The target is a cupredoxin domain-containing protein.

Target sequence: MLLRASAAAVAAVTVAGCGGVATAKTAPAPHGEVVQVVLADFSITPARAVSKTGAFTFAIDNRGRSPHNLTVEDQSGKLVVHTADLKPGQSTAVSVRLPAGSYSTFCSLPGHASLGMKGTLAVGDSGP

Starting minibinder sequence: QSFEELKEEFARRFNVTKLTYDDDGGFMYAQVELKNSKNRKERLAEMLEEFEELERAYEEARAQ

The two are predicted to dock like this:
């Protein structure tokens, strides 16, 4: 693997933000915001998601009996995240950086938003 | 290490199913298959760190 020797990746793991949590008892704890999202028939939980930081990871679990996705639009209606459909029981993760602000969340499958699969995401201006 | 090299390594390491990075608005996101694992939170945090490195490499490549 000639390309696996990424020294820059090692530098990026200077997870100073996790210094207080990642003590000598554990491997250096990676620092990063995770927004947990549960998709069900027919809801997105939480309905009002929050990330304190612009860079974060959605952890998305489909606990419904139907396929669902997570779709996120900014206030102008621009698509900023669109996951593939998750089968019942499937999980996915999405890492993204978004400008601070408010976003709409929904499932884009026909009818699902009308049934209740809609919400919001607030992205904060905290830190990198 | 170039954006293309980092992208290939990221995709291999995290089982990427979707990577978007040529959006006119500058939004990049990476979707991965998430398996049942007792190290899930630690793996997700590692992914975010590597994603941020990839994002910086992309922005640097665009600026040139």
């Amino acid at each position: 693997m000639l390309l696996r020797a990424s020294a820059a990746a090692v530098a990026a793991v200077t997870v100073a933000g996790c210094g207080g949590v990642a003590t000598a008892k554990t491997a250096p704890a990676p620092h990063g915001e995770v927004v947990q999202v549960v998709l069900a028939d027919f809801s997105i939980t939480p309905a009002r998601a929050v990330s304190k930081t612009g860079a974060f990871t959605f952890a998305i679990d489909n606990r419904g009996r139907s396929p669902h996705n997570l779709t996120v639009e900014d206030q102008s209606g621009k698509l900023v995240v669109h996951t593939a459909d998750l089968k019942p029981g499937q999980s996915t993760a999405v890492s993204v950086r978004l400008p601070a602000g408010s976003y709409s969340t929904f499932c884009s499958l026909p009818g699902h938003a009308s049934l209740g699969m809609k919400g919001t995401l607030a992205v904060g201006d905290s830190g990198p | 290490q170039s954006f293309e090299e980092l992208k290939e390594e990221f995709a291999r390491r995290f089982n990427v199913t979707k990577l978007t990075y040529d959006d006119d608005g500058g939004f990049m996101y990476a979707q991965v298959e998430l398996k049942n694992s007792k190290n899930r939170k630690e793996r997700l945090a590692e992914m975010l760190e590597e994603f941020e490195e990839l994002e910086r490499a992309y922005e640097e490549a665009r600026a040139q």

All structures and binding effects here are predictions drawn from computer-built interfaces, not measurements.

## Mutant 1: Ser37 to Lys

The binder's Ser37 lies in a loop and makes no lasting contact with the target. What happens when it becomes Lys?

Prediction: The mutation is tolerated, ranking about level with the parent sequence, which is kept. Lys37 finds no steady partner either, probably explaining the indifference, although the binder's Val32 stops packing against target Ala93.

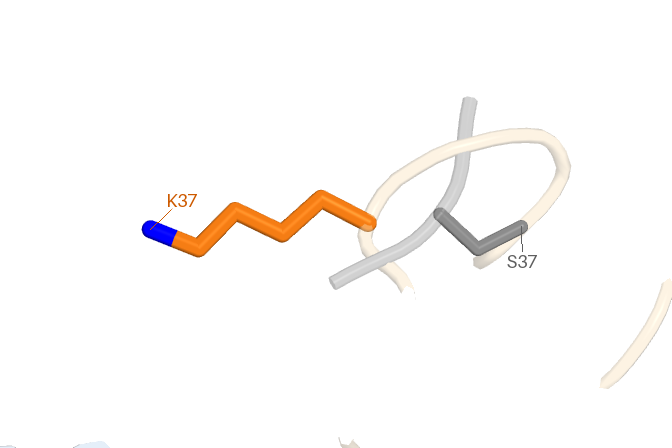
Ser37 to Lys, with no target residue near enough to draw; close-ups show the old side chain in gray, the new in orange and target residues in blue. Here and below, any dashes link polar atoms that lie close in one sampled model; the description keeps to bonds found in a majority of the models.

## Mutant 2: Gln31 to Arg

On the binder's second strand, Gln31 packs against target Thr83 and Val94 and hydrogen-bonds to Thr92 and the backbone of Ala84. How does Arg fare here?

Prediction: Predicted affinity decreases sharply, and the model cannot place the mutant with confidence. Arg may be too long for the space Gln occupies, or its positive charge may be unwelcome.

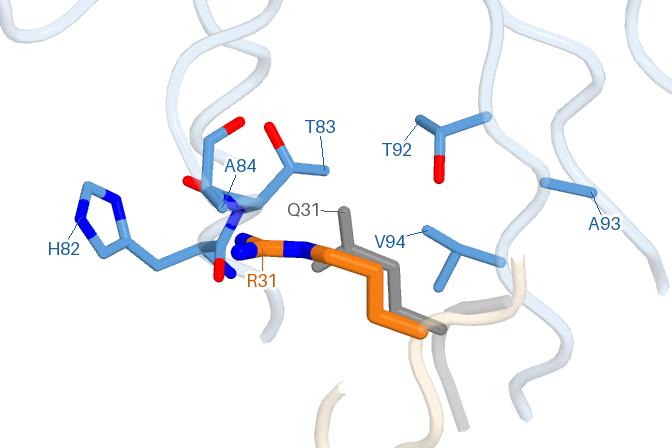
Gln31 to Arg, overlaid on the parent's pose, near target Thr83, Ala84, Thr92 and Val94.

## Mutant 3: Gln31 to Glu

Can the binder's Gln31 trade its amide for the carboxylate of Glu, given its hydrogen bonds to target Ala84 and Thr92?

Prediction: The mutation is tolerated, with essentially no change in rank, so Gln stays. Glu31 loses the bond to Thr92 but keeps the one to the Ala84 backbone and still packs on Thr83 and Val94. Its nearly identical shape probably preserves the fit.

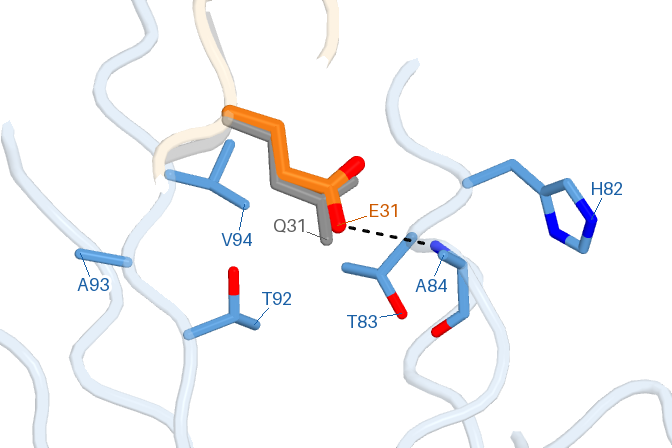
Gln31 to Glu beside target Thr83, Ala84, Thr92 and Val94.

## Mutant 4: Gln31 to Tyr

Tyr offers both a packing surface and a hydrogen-bonding group. What if it replaces the binder's Gln31 against target Thr83 and Val94?

Prediction: This mutant ranks far lower and has no reliable binding mode. Taken with Arg and Glu, the result suggests a site that accepts a Gln-sized side chain but little more.

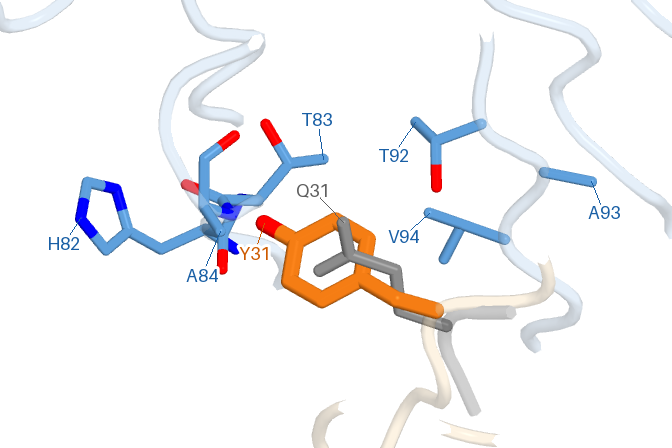
Gln31 to Tyr, superimposed on the parent's pose, with target Thr83, Ala84, Thr92 and Val94.

## Mutant 5: Lys18 to Tyr

From the binder's first strand, Lys18 hydrogen-bonds to the backbone of target His82. What does Tyr do in its place?

Prediction: The mutation is predicted to be highly damaging, leaving the complex's arrangement uncertain. A flexible Lys can steer its amino group toward a backbone carbonyl, which a rigid ring may be unable to imitate.

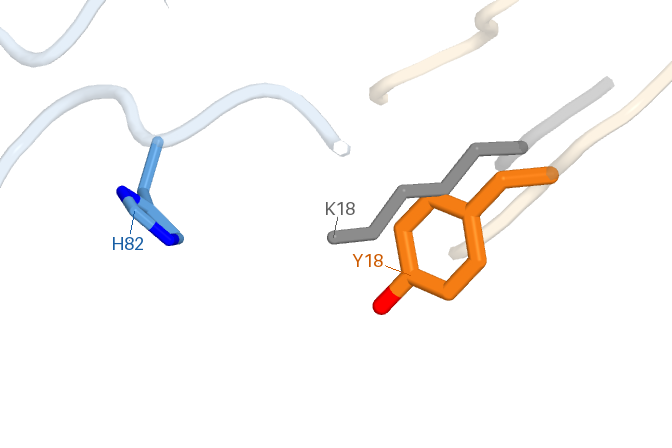
Lys18 to Tyr next to target His82.

## Mutant 6: Phe27 to Tyr

Phe27, in a binder loop, rests against target Lys78, Val80, Leu98 and Pro99. What comes of adding a hydroxyl to make Tyr?

Prediction: Predicted affinity increases, and this mutant becomes the parent sequence. Tyr27 keeps the ring against Val80, Leu98 and Pro99 but no longer packs on Lys78. The contacts do not explain the gain, though a polar tip may suit the edge of this hydrophobic patch.

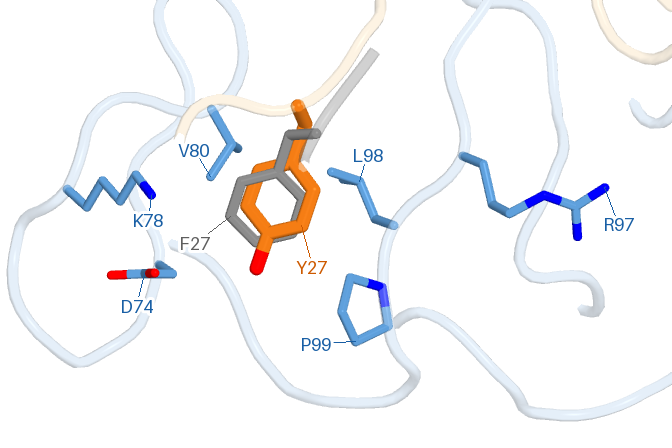
Phe27 to Tyr among target Asp74, Lys78, Val80, Arg97, Leu98 and Pro99.

## Mutant 7: Leu44 to Ala

Leu44, on the binder's second helix, packs against target Val34. How does the design respond when it shrinks to Ala?

Prediction: The mutant ranks far below the parent sequence. Yet Ala44 still touches Val34, adds packing and a backbone hydrogen bond with target Thr57, and the binder's Lys41 now meets Val34. These contacts would not suggest a loss; perhaps they cannot replace the hydrophobic bulk that Leu buries.

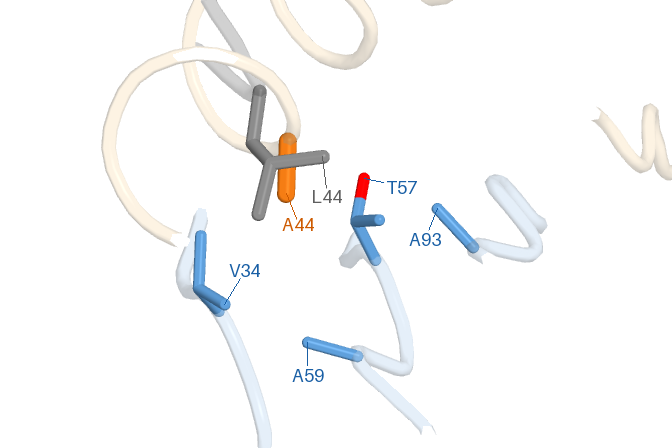
Leu44 to Ala facing target Val34, Thr57, Ala59 and Ala93.

## Mutant 8: Arg40 to Leu

On the same helix, the binder's Arg40 forms a salt bridge with target Asp61. What is the effect of a nonpolar Leu?

Prediction: Predicted affinity decreases steeply, and no trustworthy pose emerges. Leu cannot pair with a carboxylate, so losing the salt bridge is the likely cause.

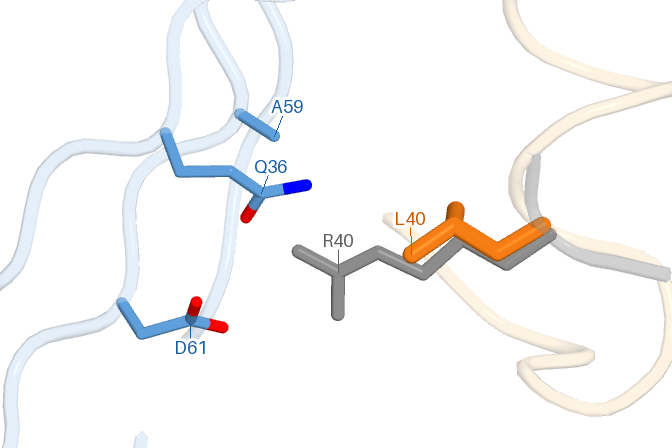
Arg40 to Leu, placed on the parent's pose, near target Gln36, Ala59 and Asp61.

## Mutant 9: Gly26 to Lys

The binder's loop residue Gly26 only grazes target Lys78. How does a Lys side chain affect things?

Prediction: It is predicted to be severely damaging, with the binder's placement left in doubt. Gly permits backbone angles that other residues resist, and the loop may depend on them. Repulsion from Lys78 could add to the cost.

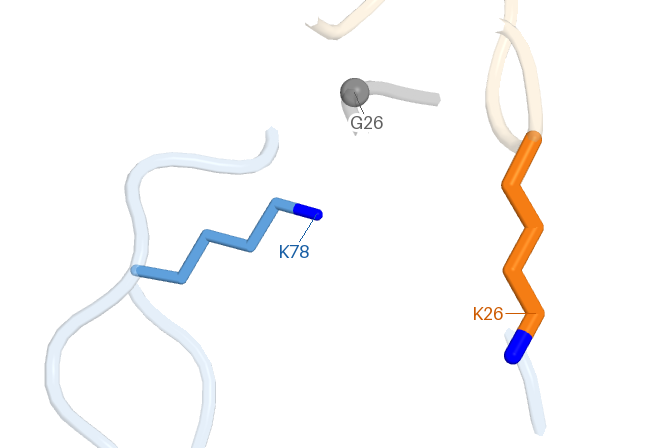
Gly26 to Lys, overlaid on the parent's pose, beside target Lys78.

## Mutant 10: Leu19 to Ile

Leu19, on the binder's first strand, has no persistent contact with the target. Does changing it to its isomer Ile matter?

Prediction: The mutant ranks lower. Ile19 also makes no steady contact, so the interface offers no explanation. Branching closer to the backbone might disturb the binder's own packing.

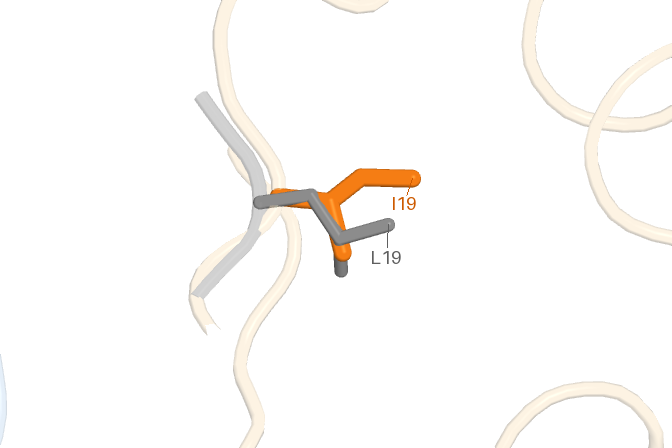
Leu19 to Ile, with no target residue close enough to show.

## Mutant 11: Glu33 to Ser

The binder's Glu33, on its second strand, just brushes target Ser91 and Thr92. What follows if it is shortened to Ser?

Prediction: Predicted affinity decreases greatly, and the model settles on no convincing complex. Such light contacts do not account for this. The length or charge of Glu may help organize the binder's strand.

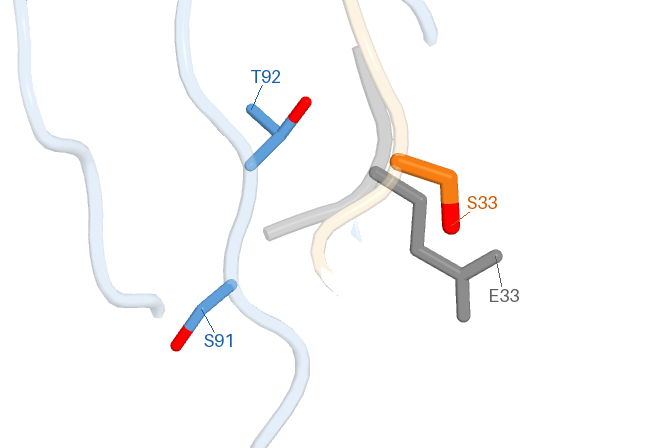
Glu33 to Ser near target Ser91 and Thr92.

## Mutant 12: Glu33 to Gln

Gln keeps the length of the binder's Glu33 but removes its charge. How does that play out beside target Ser91 and Thr92?

Prediction: This mutant also ranks far lower, again without a dependable pose. Since Ser and Gln both lack the carboxylate, the negative charge seems to matter, although no target contact reveals why.

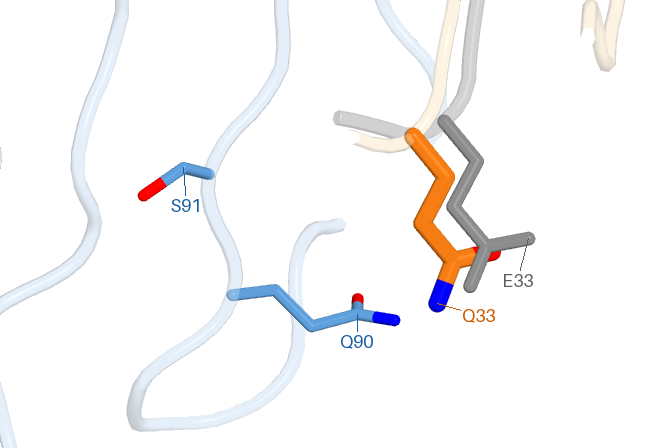
Glu33 to Gln near target Gln90 and Ser91.

## Mutant 13: Tyr29 to Ser

On the binder's second strand, Tyr29 lies against target Val80, Val81, Val94 and Val96 and hydrogen-bonds to the His82 backbone. What if it becomes Ser, a hydroxyl without the ring?

Prediction: The mutation is predicted to be damaging. Ser29 touches only Val96, and the binder shifts. Its Asp22 gains a salt bridge with target Lys78 and its Met28 a backbone hydrogen bond with target Arg97, while its Glu52 loses the salt bridge to Arg97. The new links apparently cannot make up for uncovering the valines.

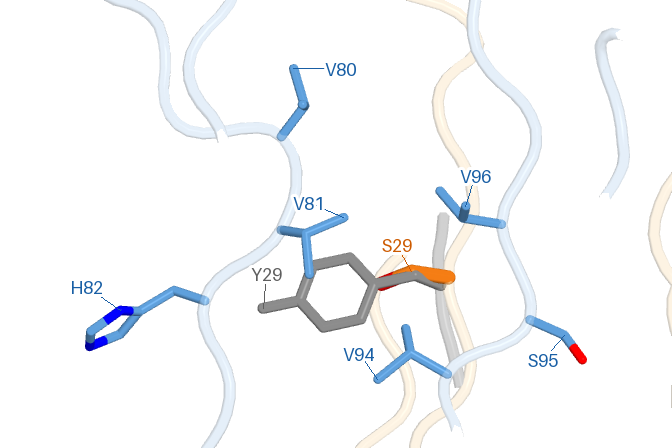
Tyr29 to Ser among target Val80, Val81, His82, Val94, Ser95 and Val96.

## Mutant 14: Met47 to Ser

In the parent sequence, Met47 on the second helix makes only glancing contact with target Ala93, Val94 and Ser95. How does a small, polar Ser compare?

Prediction: It ranks much lower, and the binding geometry becomes uncertain. The faint contacts explain little, but Met may fill space between the binder's helix and sheet, supporting the binding face.

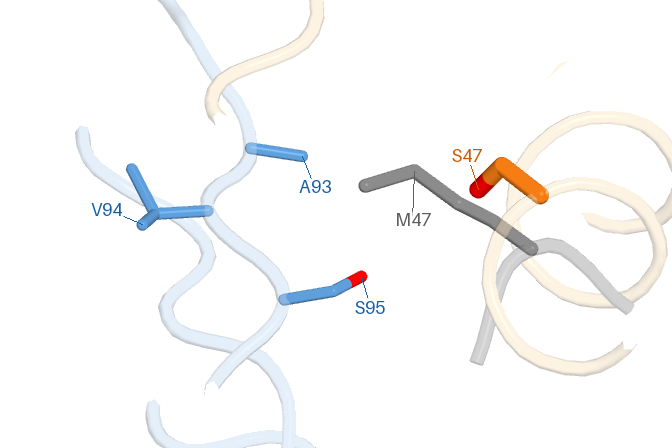
Met47 to Ser opposite target Ala93, Val94 and Ser95.

## Mutant 15: Phe51 to Met

A helical turn further on, the binder's Phe51 packs against target Ser95 and Val96. What happens with Met, another hydrophobic residue?

Prediction: Predicted affinity decreases markedly, and the mutant cannot be positioned reliably. Hydrophobicity alone seems insufficient; a broad, rigid ring probably covers this stretch of target strand better than a flexible chain.

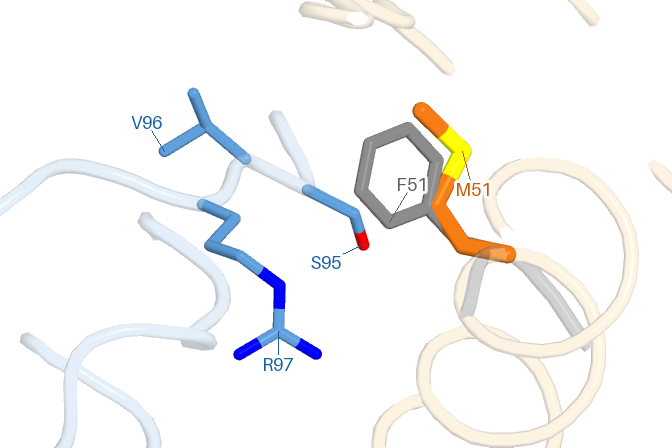
Phe51 to Met, superimposed on the parent's pose, with target Ser95, Val96 and Arg97.

## Mutant 16: Ala45 to Leu

Ala45, also on the binder's second helix, touches target Pro30. What does enlarging it to Leu do?

Prediction: The mutation is predicted to be advantageous and is carried into the parent sequence. Leu45 packs on target Glu33 and Val34 instead of Pro30. The binder's Lys41 also gains contact with Val34, and its Leu44 with target Thr57. The larger side chain likely extends the helix's hydrophobic face and seats it more snugly.

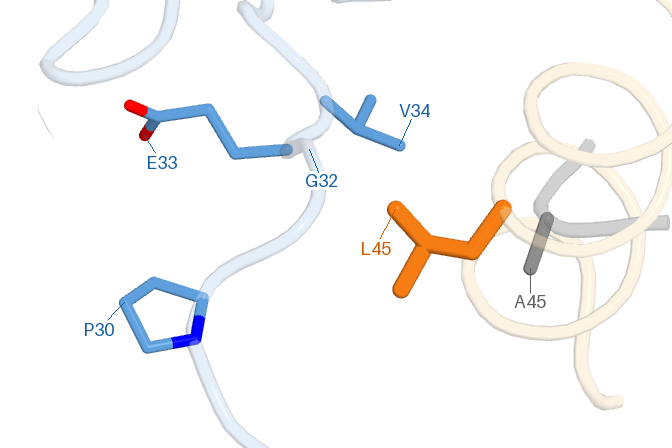
Ala45 to Leu beside target Pro30, Gly32, Glu33 and Val34.

## Mutant 17: Gly26 to Tyr

The binder's Gly26 still has only a fleeting touch with target Lys78. How does an uncharged, aromatic Tyr fare there?

Prediction: The mutant ranks far lower than the parent sequence. Tyr26 packs on target Pro99, the binder's Tyr27 and Asp22 engage target Lys78, and its Met28 makes a backbone hydrogen bond with target Arg97. However, the binder's Glu52 loses its salt bridge to Arg97. With both Lys and Tyr disfavored, the loop probably needs the smallness or backbone freedom of Gly.

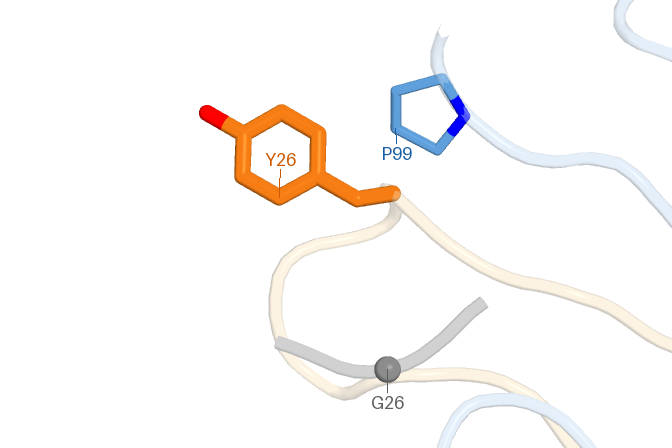
Gly26 to Tyr near target Pro99, with the parent binder overlaid on the mutant's pose.

## The resulting design

The best design carries Phe27 to Tyr and Ala45 to Leu. It ranks far higher than the starting sequence, and its interface is modelled with confidence.

Final sequence: QSFEELKEEFARRFNVTKLTYDDDGGYMYAQVELKNSKNRKERLLEMLEEFEELERAYEEARAQ

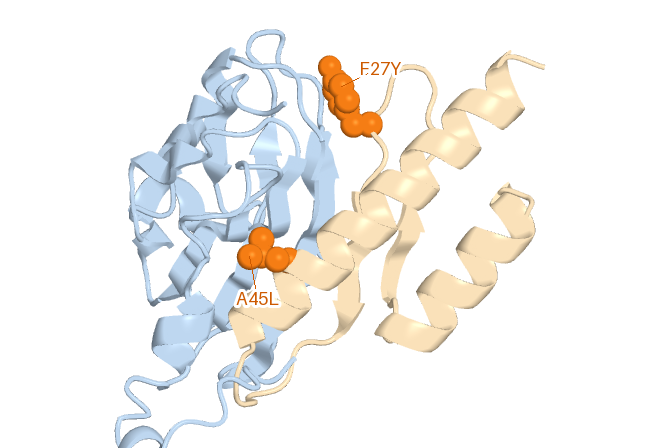
The final complex, with the target pale blue, the binder pale orange and side chains that differ from the start as orange spheres.

## What the predictions favor

The modelled interface rests on strand pairing, with the backbones of binder Ala30 and Val32 bonding to target Ser95 and Ala93. Around this, the predictions favor binder Tyr27 against target Val80, Leu98 and Pro99, Tyr29 over the valine cluster, and Gln or Glu at position 31 beside target Thr83 and Ala84. Binder Lys18 supplies a hydrogen bond to the target's His82 backbone.

On the binder's helix, they favor Leu at positions 44 and 45 around target Val34, an aromatic Phe51 against target Ser95 and Val96, and a positive Arg40 paired with target Asp61. Binder Leu48 packs on target Gly32, Ala55 and Phe56, while binder Glu52 and Glu55 form salt bridges with target Arg97, though these positions were not varied.

Within the binder, the predictions argue against bulkier residues at position 31, large side chains in place of Gly26, and trimming Tyr29, Leu44 or Met47. They also favor keeping Leu19 and the charge of Glu33, so a residue with little target contact should not be assumed free to change.